# Pairing a minibinder with a strand of acyl-CoA thioesterase

The starting design is a 94-residue minibinder that lays its fifth strand alongside a strand of its target, a bacterial acyl-CoA thioesterase. All structures here are predicted, and every outcome is computed from their interfaces rather than measured.

Target sequence: MEAFKRDFPIHTAINVAWGEMDALQHVNNVVYFRYFETARIDFFNQIGLMKTLKTQGIGPILAETKCRYKRPVVFPDTLWVGTKIGELGQDRFTMEYHIYSESQQSITTIGSADVVVFDFKNNCKSQIPAEIRSALLQYQ

Starting binder: MNREEIERRLIRHISNVAKALGLEWELKYDKYGNPYARIIFTSSKGIPYRIDVALLPNGTLLADALSKEDGELYDTLIFIDTEEELVEFIRRFQ

The two are predicted to dock like this:
């Protein structure tokens, strides 16, 4: 647990809800992408990207997201979604996720997201603002 | 777009894509009645794939590719703007 928090200075706690368990398996997969989304929004708030969207109309668009399920997660559990930045381009970046399960004392899930920075006022891709780029580099 | 227009456009898009790839597909509905297409095939490496595709109200295609390899489940979710991009995405796994 402590090693995980050192490896992922940005980490988000999630409590697994009983209603997220589904006998059909299909719904369970979708739940993991919701966990990634929660962590992604938490990270964007911390680095100021959501503020830039509100004030300048420049913000993130999710292009692609992936999930690799190493071990199933079951109720009850507390999960920690660790976030770091992978590849960093001029107008886009990759986010990397690791989910640590308290009940299993291990990483159960690895994911990623491809994020494009977009200018909603002009309806086009945008260069990553300098302040945001500095923050992304800090968490690479 | 309303649900009927979404379904009609989804069928058109997936019919074109499936024909270009030589793949079979099935129209399905989620528990809320929203239409999606399901494409199942086995890759050249023998890995079975299930790709579900929905058309969003803004005209974007949302594709979800699911596979299992060596006991691990892999899931890729992508937003796609054109039929050509969907063909390229599916070819990634063939």

Binder residues Leu73, Asp75, Leu77 and Phe79 form backbone hydrogen bonds with target Tyr69, Cys67, Thr65 and Ala63, respectively. The middle two also lean against Phe33 on a target helix.

On the strand's other face, binder Glu72 and Tyr74 meet target Arg68, while binder Thr76 and Ile78 lie against target Glu64. From the binder's second helix, Arg92 forms a salt bridge with that glutamate, although it sits near the like charge of target Lys66.

Each candidate mutates the best binder so far, called the reference.

## Along the paired strand

What do Leu77His, Ile78Arg and Phe79Tyr do to the starting design? The modelled interface improves, and this candidate becomes the reference. Arg78 lies against target Glu64 as isoleucine did, but its positive charge adds a salt bridge. Tyr79 extends its packing from target Leu62 to Ala63, while His77 keeps target Phe33 and loses packing against Thr65. The charge pair is a plausible contributor, though no mutation is tested alone.

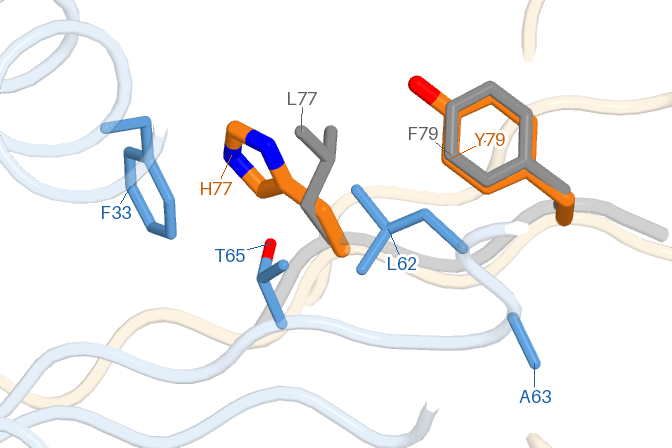
Leu77His and Phe79Tyr beside target Phe33, Leu62, Ala63 and Thr65, with old side chains gray, new ones orange and target residues blue. Only one of the repeated predictions is pictured each time, with dashes for its possible hydrogen bonds; a bond that most other predictions lack is treated as absent in the text.

How about Glu7Lys, Glu72Asp and Asp75Ser? Predicted binding is improved, and all three carry forward. Asp72 retains the salt bridge with target Arg68 and now nestles against both it and Lys70. Ser75 still touches target Phe33 and Tyr69 but lacks aspartate's hydrogen bond to the latter, and binder Tyr79 loses its added packing. Removing a charge beside aromatic rings may compensate. Binder position 7 makes no lasting contact either way.

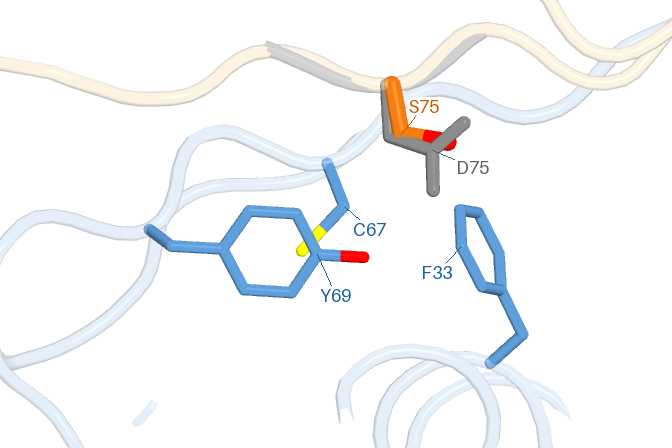
Asp75Ser with target Phe33, Cys67 and Tyr69.

Where do Ser75Gln, His77Leu, Arg78Lys and Arg92Glu take us? Predicted binding is essentially unchanged, so the reference stays. Gln75 trades packing against target Tyr69 for a hydrogen bond, and Leu77 regains packing against target Thr65. Meanwhile, both salt bridges to target Glu64 disappear. Gains and losses may cancel.

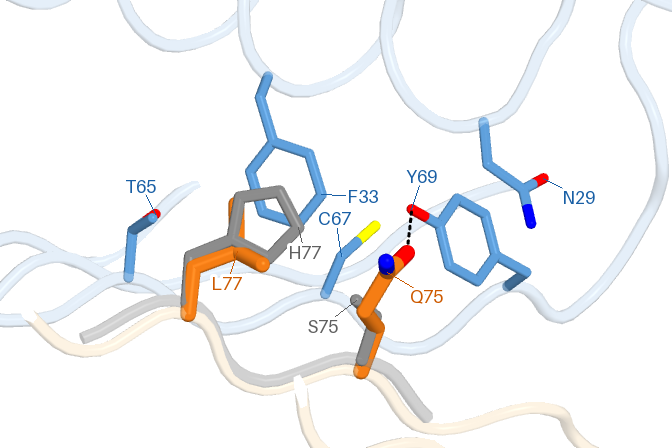
Ser75Gln and His77Leu near target Phe33, Thr65, Cys67 and Tyr69.

And if Ser75Gln and Arg78Lys come with Phe89Tyr instead? The modelled interaction gets weaker, and the candidate is dropped. Gln75 adds a hydrogen bond to target Tyr69, Lys78 preserves the salt bridge with target Glu64, and either ring at binder position 89 only grazes that glutamate. These contacts do not explain the decline.

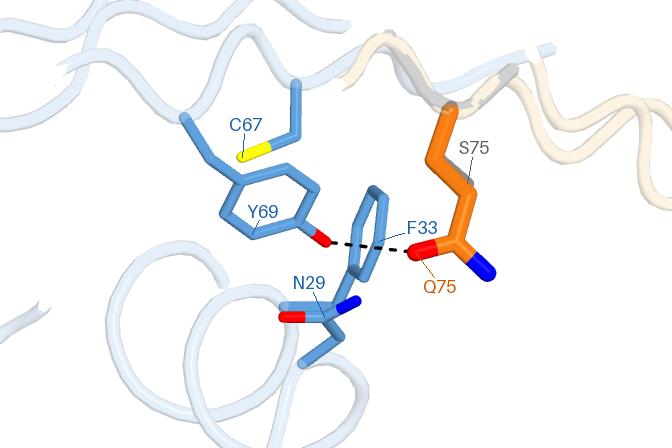
Ser75Gln amid target Asn29, Phe33, Cys67 and Tyr69.

What follows from Tyr32Glu, Leu66His, Leu73Lys and Thr76Ile? The modelled interaction gets stronger, giving a new reference. Lys73 keeps leucine's backbone bond and packing with target Tyr69, and binder Ser75 gains a hydrogen bond to that tyrosine. Ile76 touches target Glu64 and Lys66 as threonine did, perhaps suiting their hydrocarbon stems better. Binder positions 32 and 66 have no regular target partner before or after.

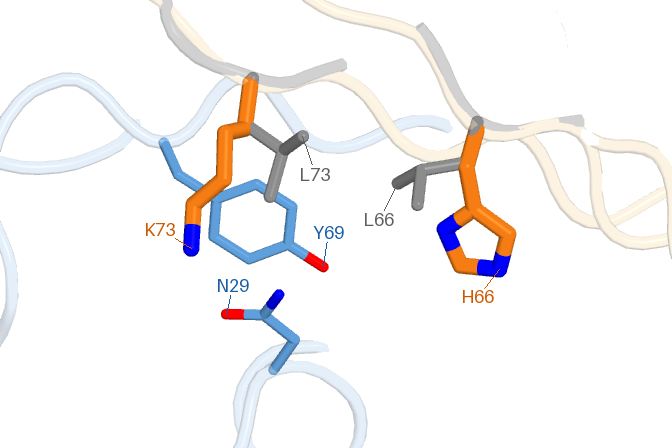
Leu73Lys and Leu66His, shown with target Asn29 and Tyr69.

## The ends of the strand and its neighbour

Suppose we make Ile76Ala, Arg78Met and Tyr79Leu together: what happens? The modelled interface deteriorates sharply, and none is kept. In the reference, these positions cover target Leu62, Glu64 and Lys66. The candidate cannot be placed reliably on the target, so its contacts are unknown. Shrinking two side chains and removing a charge may take away too much at once.

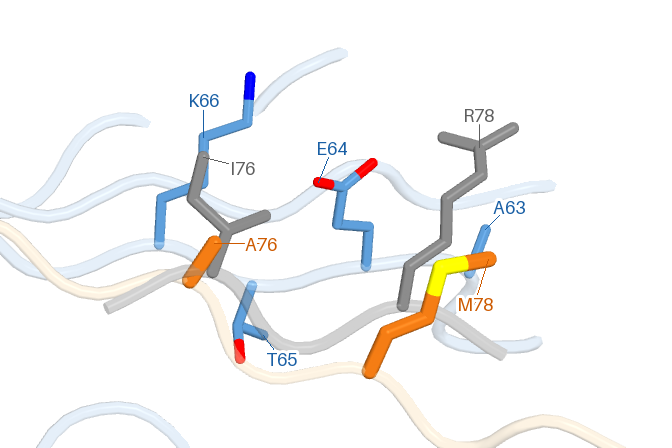
Ile76Ala and Arg78Met with target Ala63, Glu64, Thr65 and Lys66.

How does the pair Tyr79Met and Arg92Thr fare? Predicted binding is reduced, and the reference stands. Met79 holds the backbone bond to target Ala63 but loses the ring's contact with Leu62, while the short, neutral Thr92 gives up the salt bridge with target Glu64. Either loss could matter, although an earlier candidate lost that bridge at no net cost.

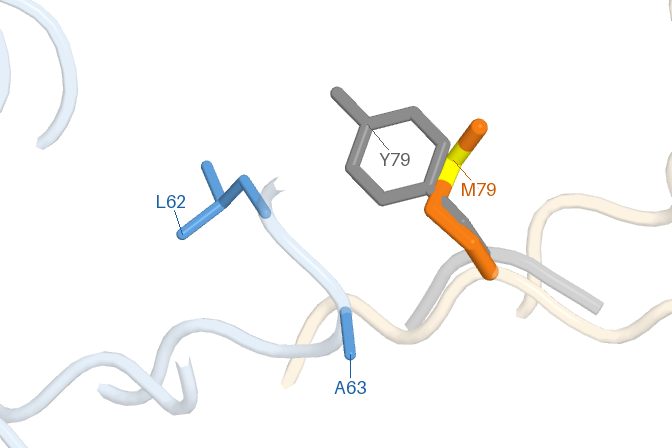
Tyr79Met next to target Leu62 and Ala63.

What would you expect from Thr60Ile and Ser67Leu, on the binder's fourth strand? The modelled interface improves, and both join the reference. Neither position engages the target consistently, before or after, so the contacts offer no explanation. More hydrophobic side chains might steady the sheet that supports the binding strand, but that is an inference.

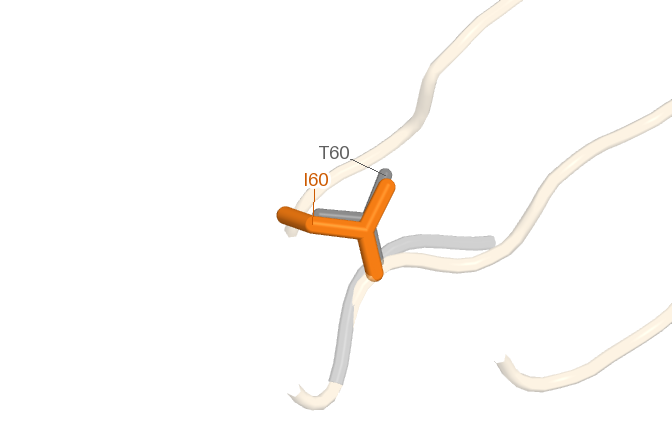
Thr60Ile, with no target residue near enough to be drawn.

What comes of Asp72Glu, Tyr79Arg and Arg92Lys? The modelled interaction weakens, so they are set aside. Glu72 keeps the salt bridge with target Arg68 but loses aspartate's packing against it and Lys70. Arg79 shifts from target Leu62 to Ile61 and Ala63, and Lys92 merely brushes target Glu64, where arginine formed a salt bridge. Conserving a charge, as two of these mutations do, need not conserve its contacts.

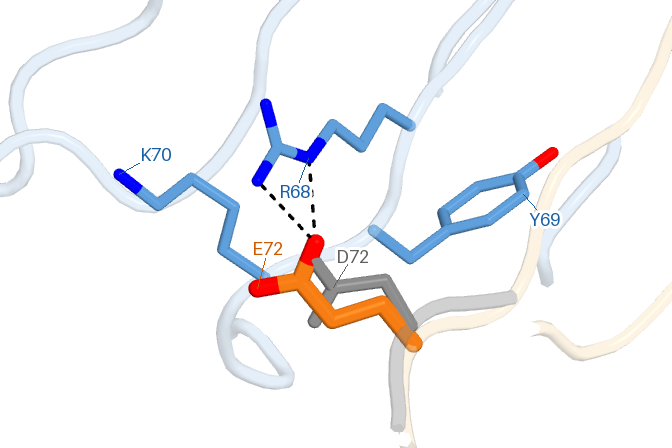
Asp72Glu beside target Arg68, Tyr69 and Lys70.

And what of Asp64Met with Tyr79Trp? Predicted binding is improved, and this candidate takes over as the reference. Where tyrosine rested against target Leu62 alone, Trp79 spreads across target Leu62, Ala63, Glu64 and Thr65, with its backbone bond intact. Binder His77 also gains packing against target Thr65. The broader ring is a likely cause, though binder Met64 could help indirectly despite having, like the aspartate before it, no stable target contact.

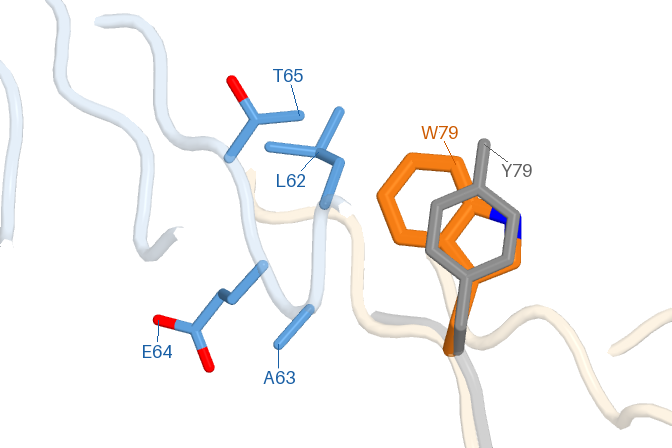
Tyr79Trp with target Leu62, Ala63, Glu64 and Thr65.

## Around target Arg68 and Phe33

What is the effect of Tyr74Phe, His77Phe and Trp79Arg? The modelled interaction gets much weaker, and the reference is retained. In the reference, binder Tyr74 hydrogen-bonds to target Arg68. Phenylalanine lacks the hydroxyl for this, though it adds contact with target Lys66. Phe77 loses packing against target Thr65, and Arg79 keeps only the backbone bond out of tryptophan's contacts. New contacts from binder Met64 to target Val30 and Phe33 apparently cannot compensate.

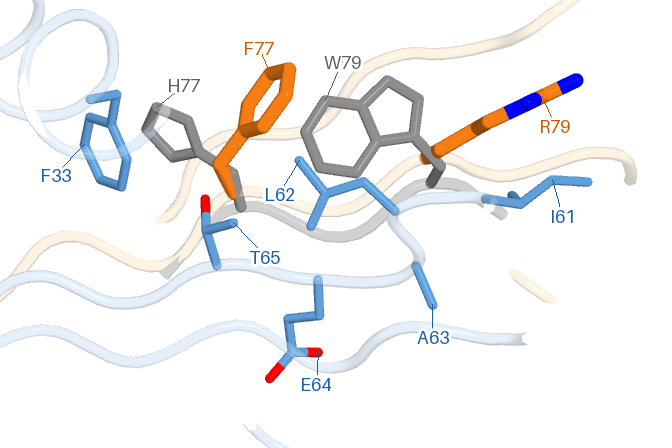
His77Phe and Trp79Arg with target Phe33 and the stretch from Ile61 to Thr65.

What if Tyr74Phe and His77Phe accompany Asp72Lys and Arg92Lys? Predicted binding is greatly reduced, and nothing carries forward. Lys72 puts a positive charge beside target Arg68, replacing a salt bridge with probable repulsion. Phe74 loses the hydrogen bond to that arginine, and Lys92 lets go of target Glu64. Phe77 actually widens its packing to include target Val30, suggesting that the polar losses dominate.

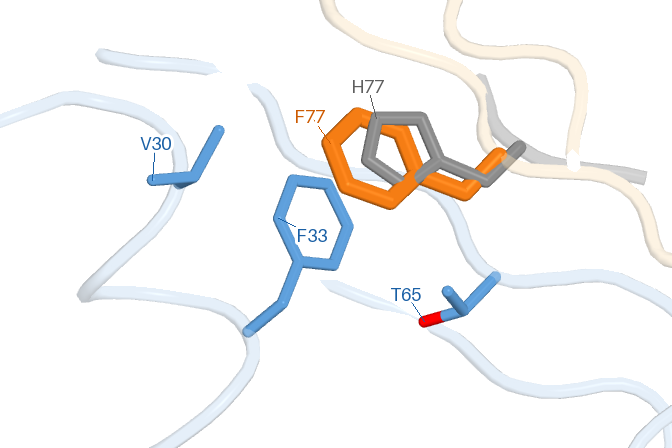
His77Phe near target Val30, Phe33 and Thr65.

How does the binder respond to Tyr74Phe, Arg78Gln and Phe89Met? Its modelled interface deteriorates badly, leaving the reference in place. Phe74 again touches target Arg68 without a hydrogen bond. Neutral Gln78 offers target Glu64 a hydrogen bond in place of a salt bridge, and Met89 loses an already marginal contact there. Loosening the hold on two charged target residues together may account for the drop.

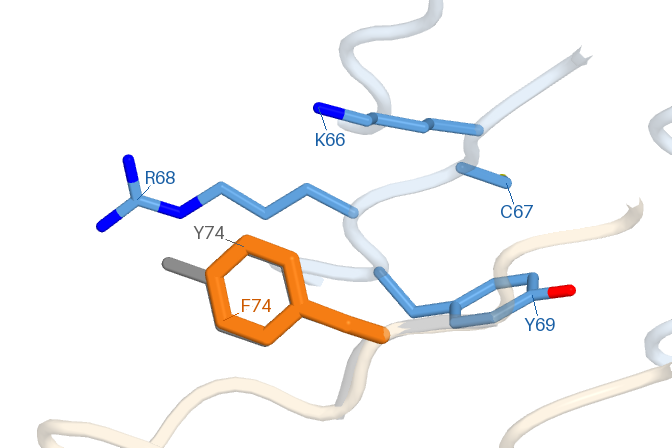
Tyr74Phe alongside target Lys66, Cys67, Arg68 and Tyr69.

Where do Ser75Asn and His77Leu leave us? The modelled interaction is weaker, and neither is adopted. Asn75 reproduces serine's contacts, whereas Leu77 stays with target Thr65 but loses Phe33. Histidine's flat ring may meet that aromatic side chain more dependably, although leucine does reach it in other designs.

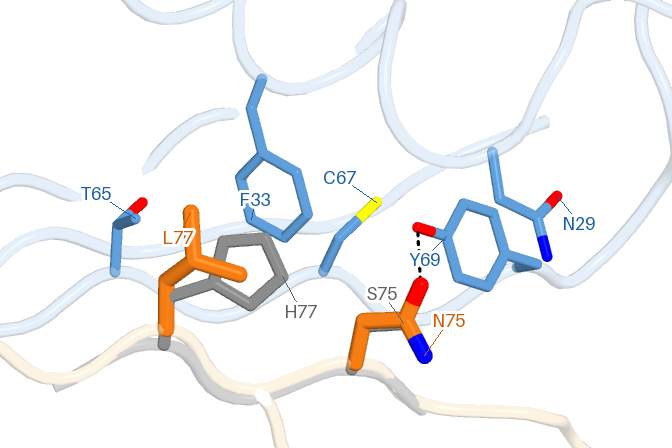
Ser75Asn and His77Leu with target Phe33, Thr65, Cys67 and Tyr69.

What happens when His77Leu is joined by Ala65Val and Lys68Pro on the binder's fourth strand? Predicted binding is sharply reduced, so the reference remains. Here Leu77 keeps histidine's contacts, and the other two positions still have no persistent target partner. Elsewhere, binder Asp72 loses target Arg68 and Lys70, binder Asp70 meets target Tyr69, and binder Lys73 and Tyr74 reach target Asn29. Proline, which lacks a backbone amide hydrogen, may distort its strand and displace the turn that follows.

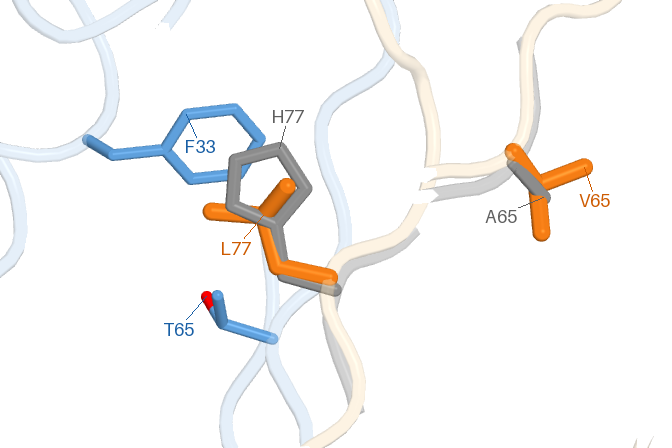
His77Leu and Ala65Val, shown with target Phe33 and Thr65.

What do Asp72Arg, Tyr74His and Ile76Val bring? The modelled interface deteriorates markedly, and the candidate is discarded. Arg72 confronts target Arg68 with a like charge where aspartate formed a salt bridge, and His74 touches that arginine without tyrosine's hydrogen bond. Val76 preserves the contacts with target Glu64 and Lys66, so the trouble probably lies around target Arg68.

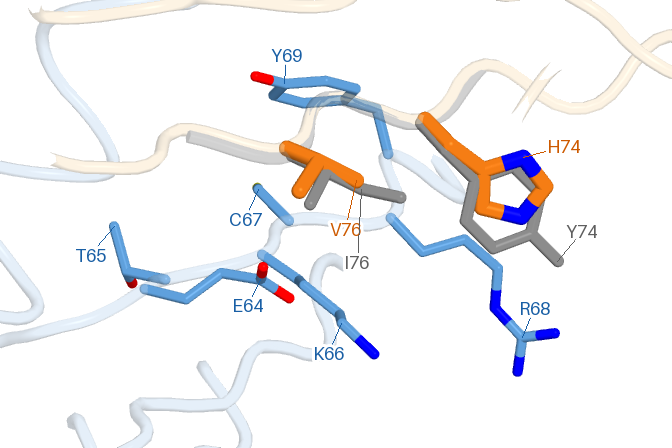
Tyr74His and Ile76Val along the target strand from Glu64 to Tyr69.

## The whole interface

The best design is the reference established by Asp64Met and Tyr79Trp. Its interface is confidently modelled, and its predicted binding is greatly improved over the start.

Final binder: MNREEIKRRLIRHISNVAKALGLEWELKYDKEGNPYARIIFTSSKGIPYRIDVALLPNGILLAMAHLKEDGDKYSIHRWIDTEEELVEFIRRFQ

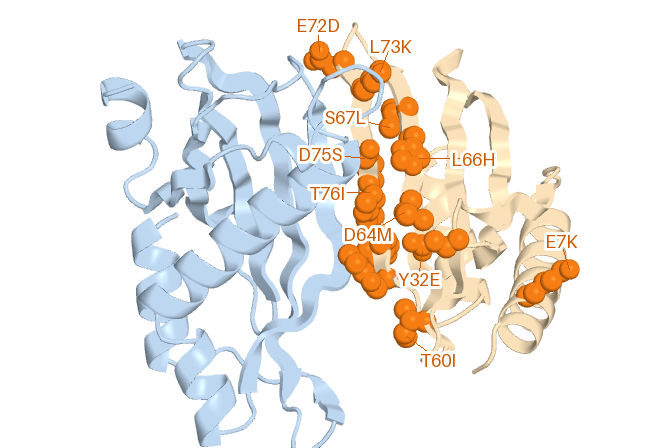
The final complex, with the target pale blue, the binder pale orange and side chains that differ from the start as orange spheres.

So what does this target want? The predictions favor a strand paired through the backbone at binder positions 73, 75, 77 and 79. On that face they favor a small, neutral serine at 75 near target Tyr69, histidine at 77 against target Phe33, and a broad aromatic ring at 79 over target Leu62 and its neighbours.

On the other face they favor complementary polar groups: aspartate at 72 and tyrosine at 74 for target Arg68, and arginine at 78, and less certainly at 92, for target Glu64. Isoleucine at 76 supplies packing between them.

The predictions disfavor a positive charge at binder position 72, loss of the hydroxyl at 74, a non-aromatic residue at 79 and proline at 68. Because every candidate combines mutations, these preferences are inferred from combinations rather than established one residue at a time.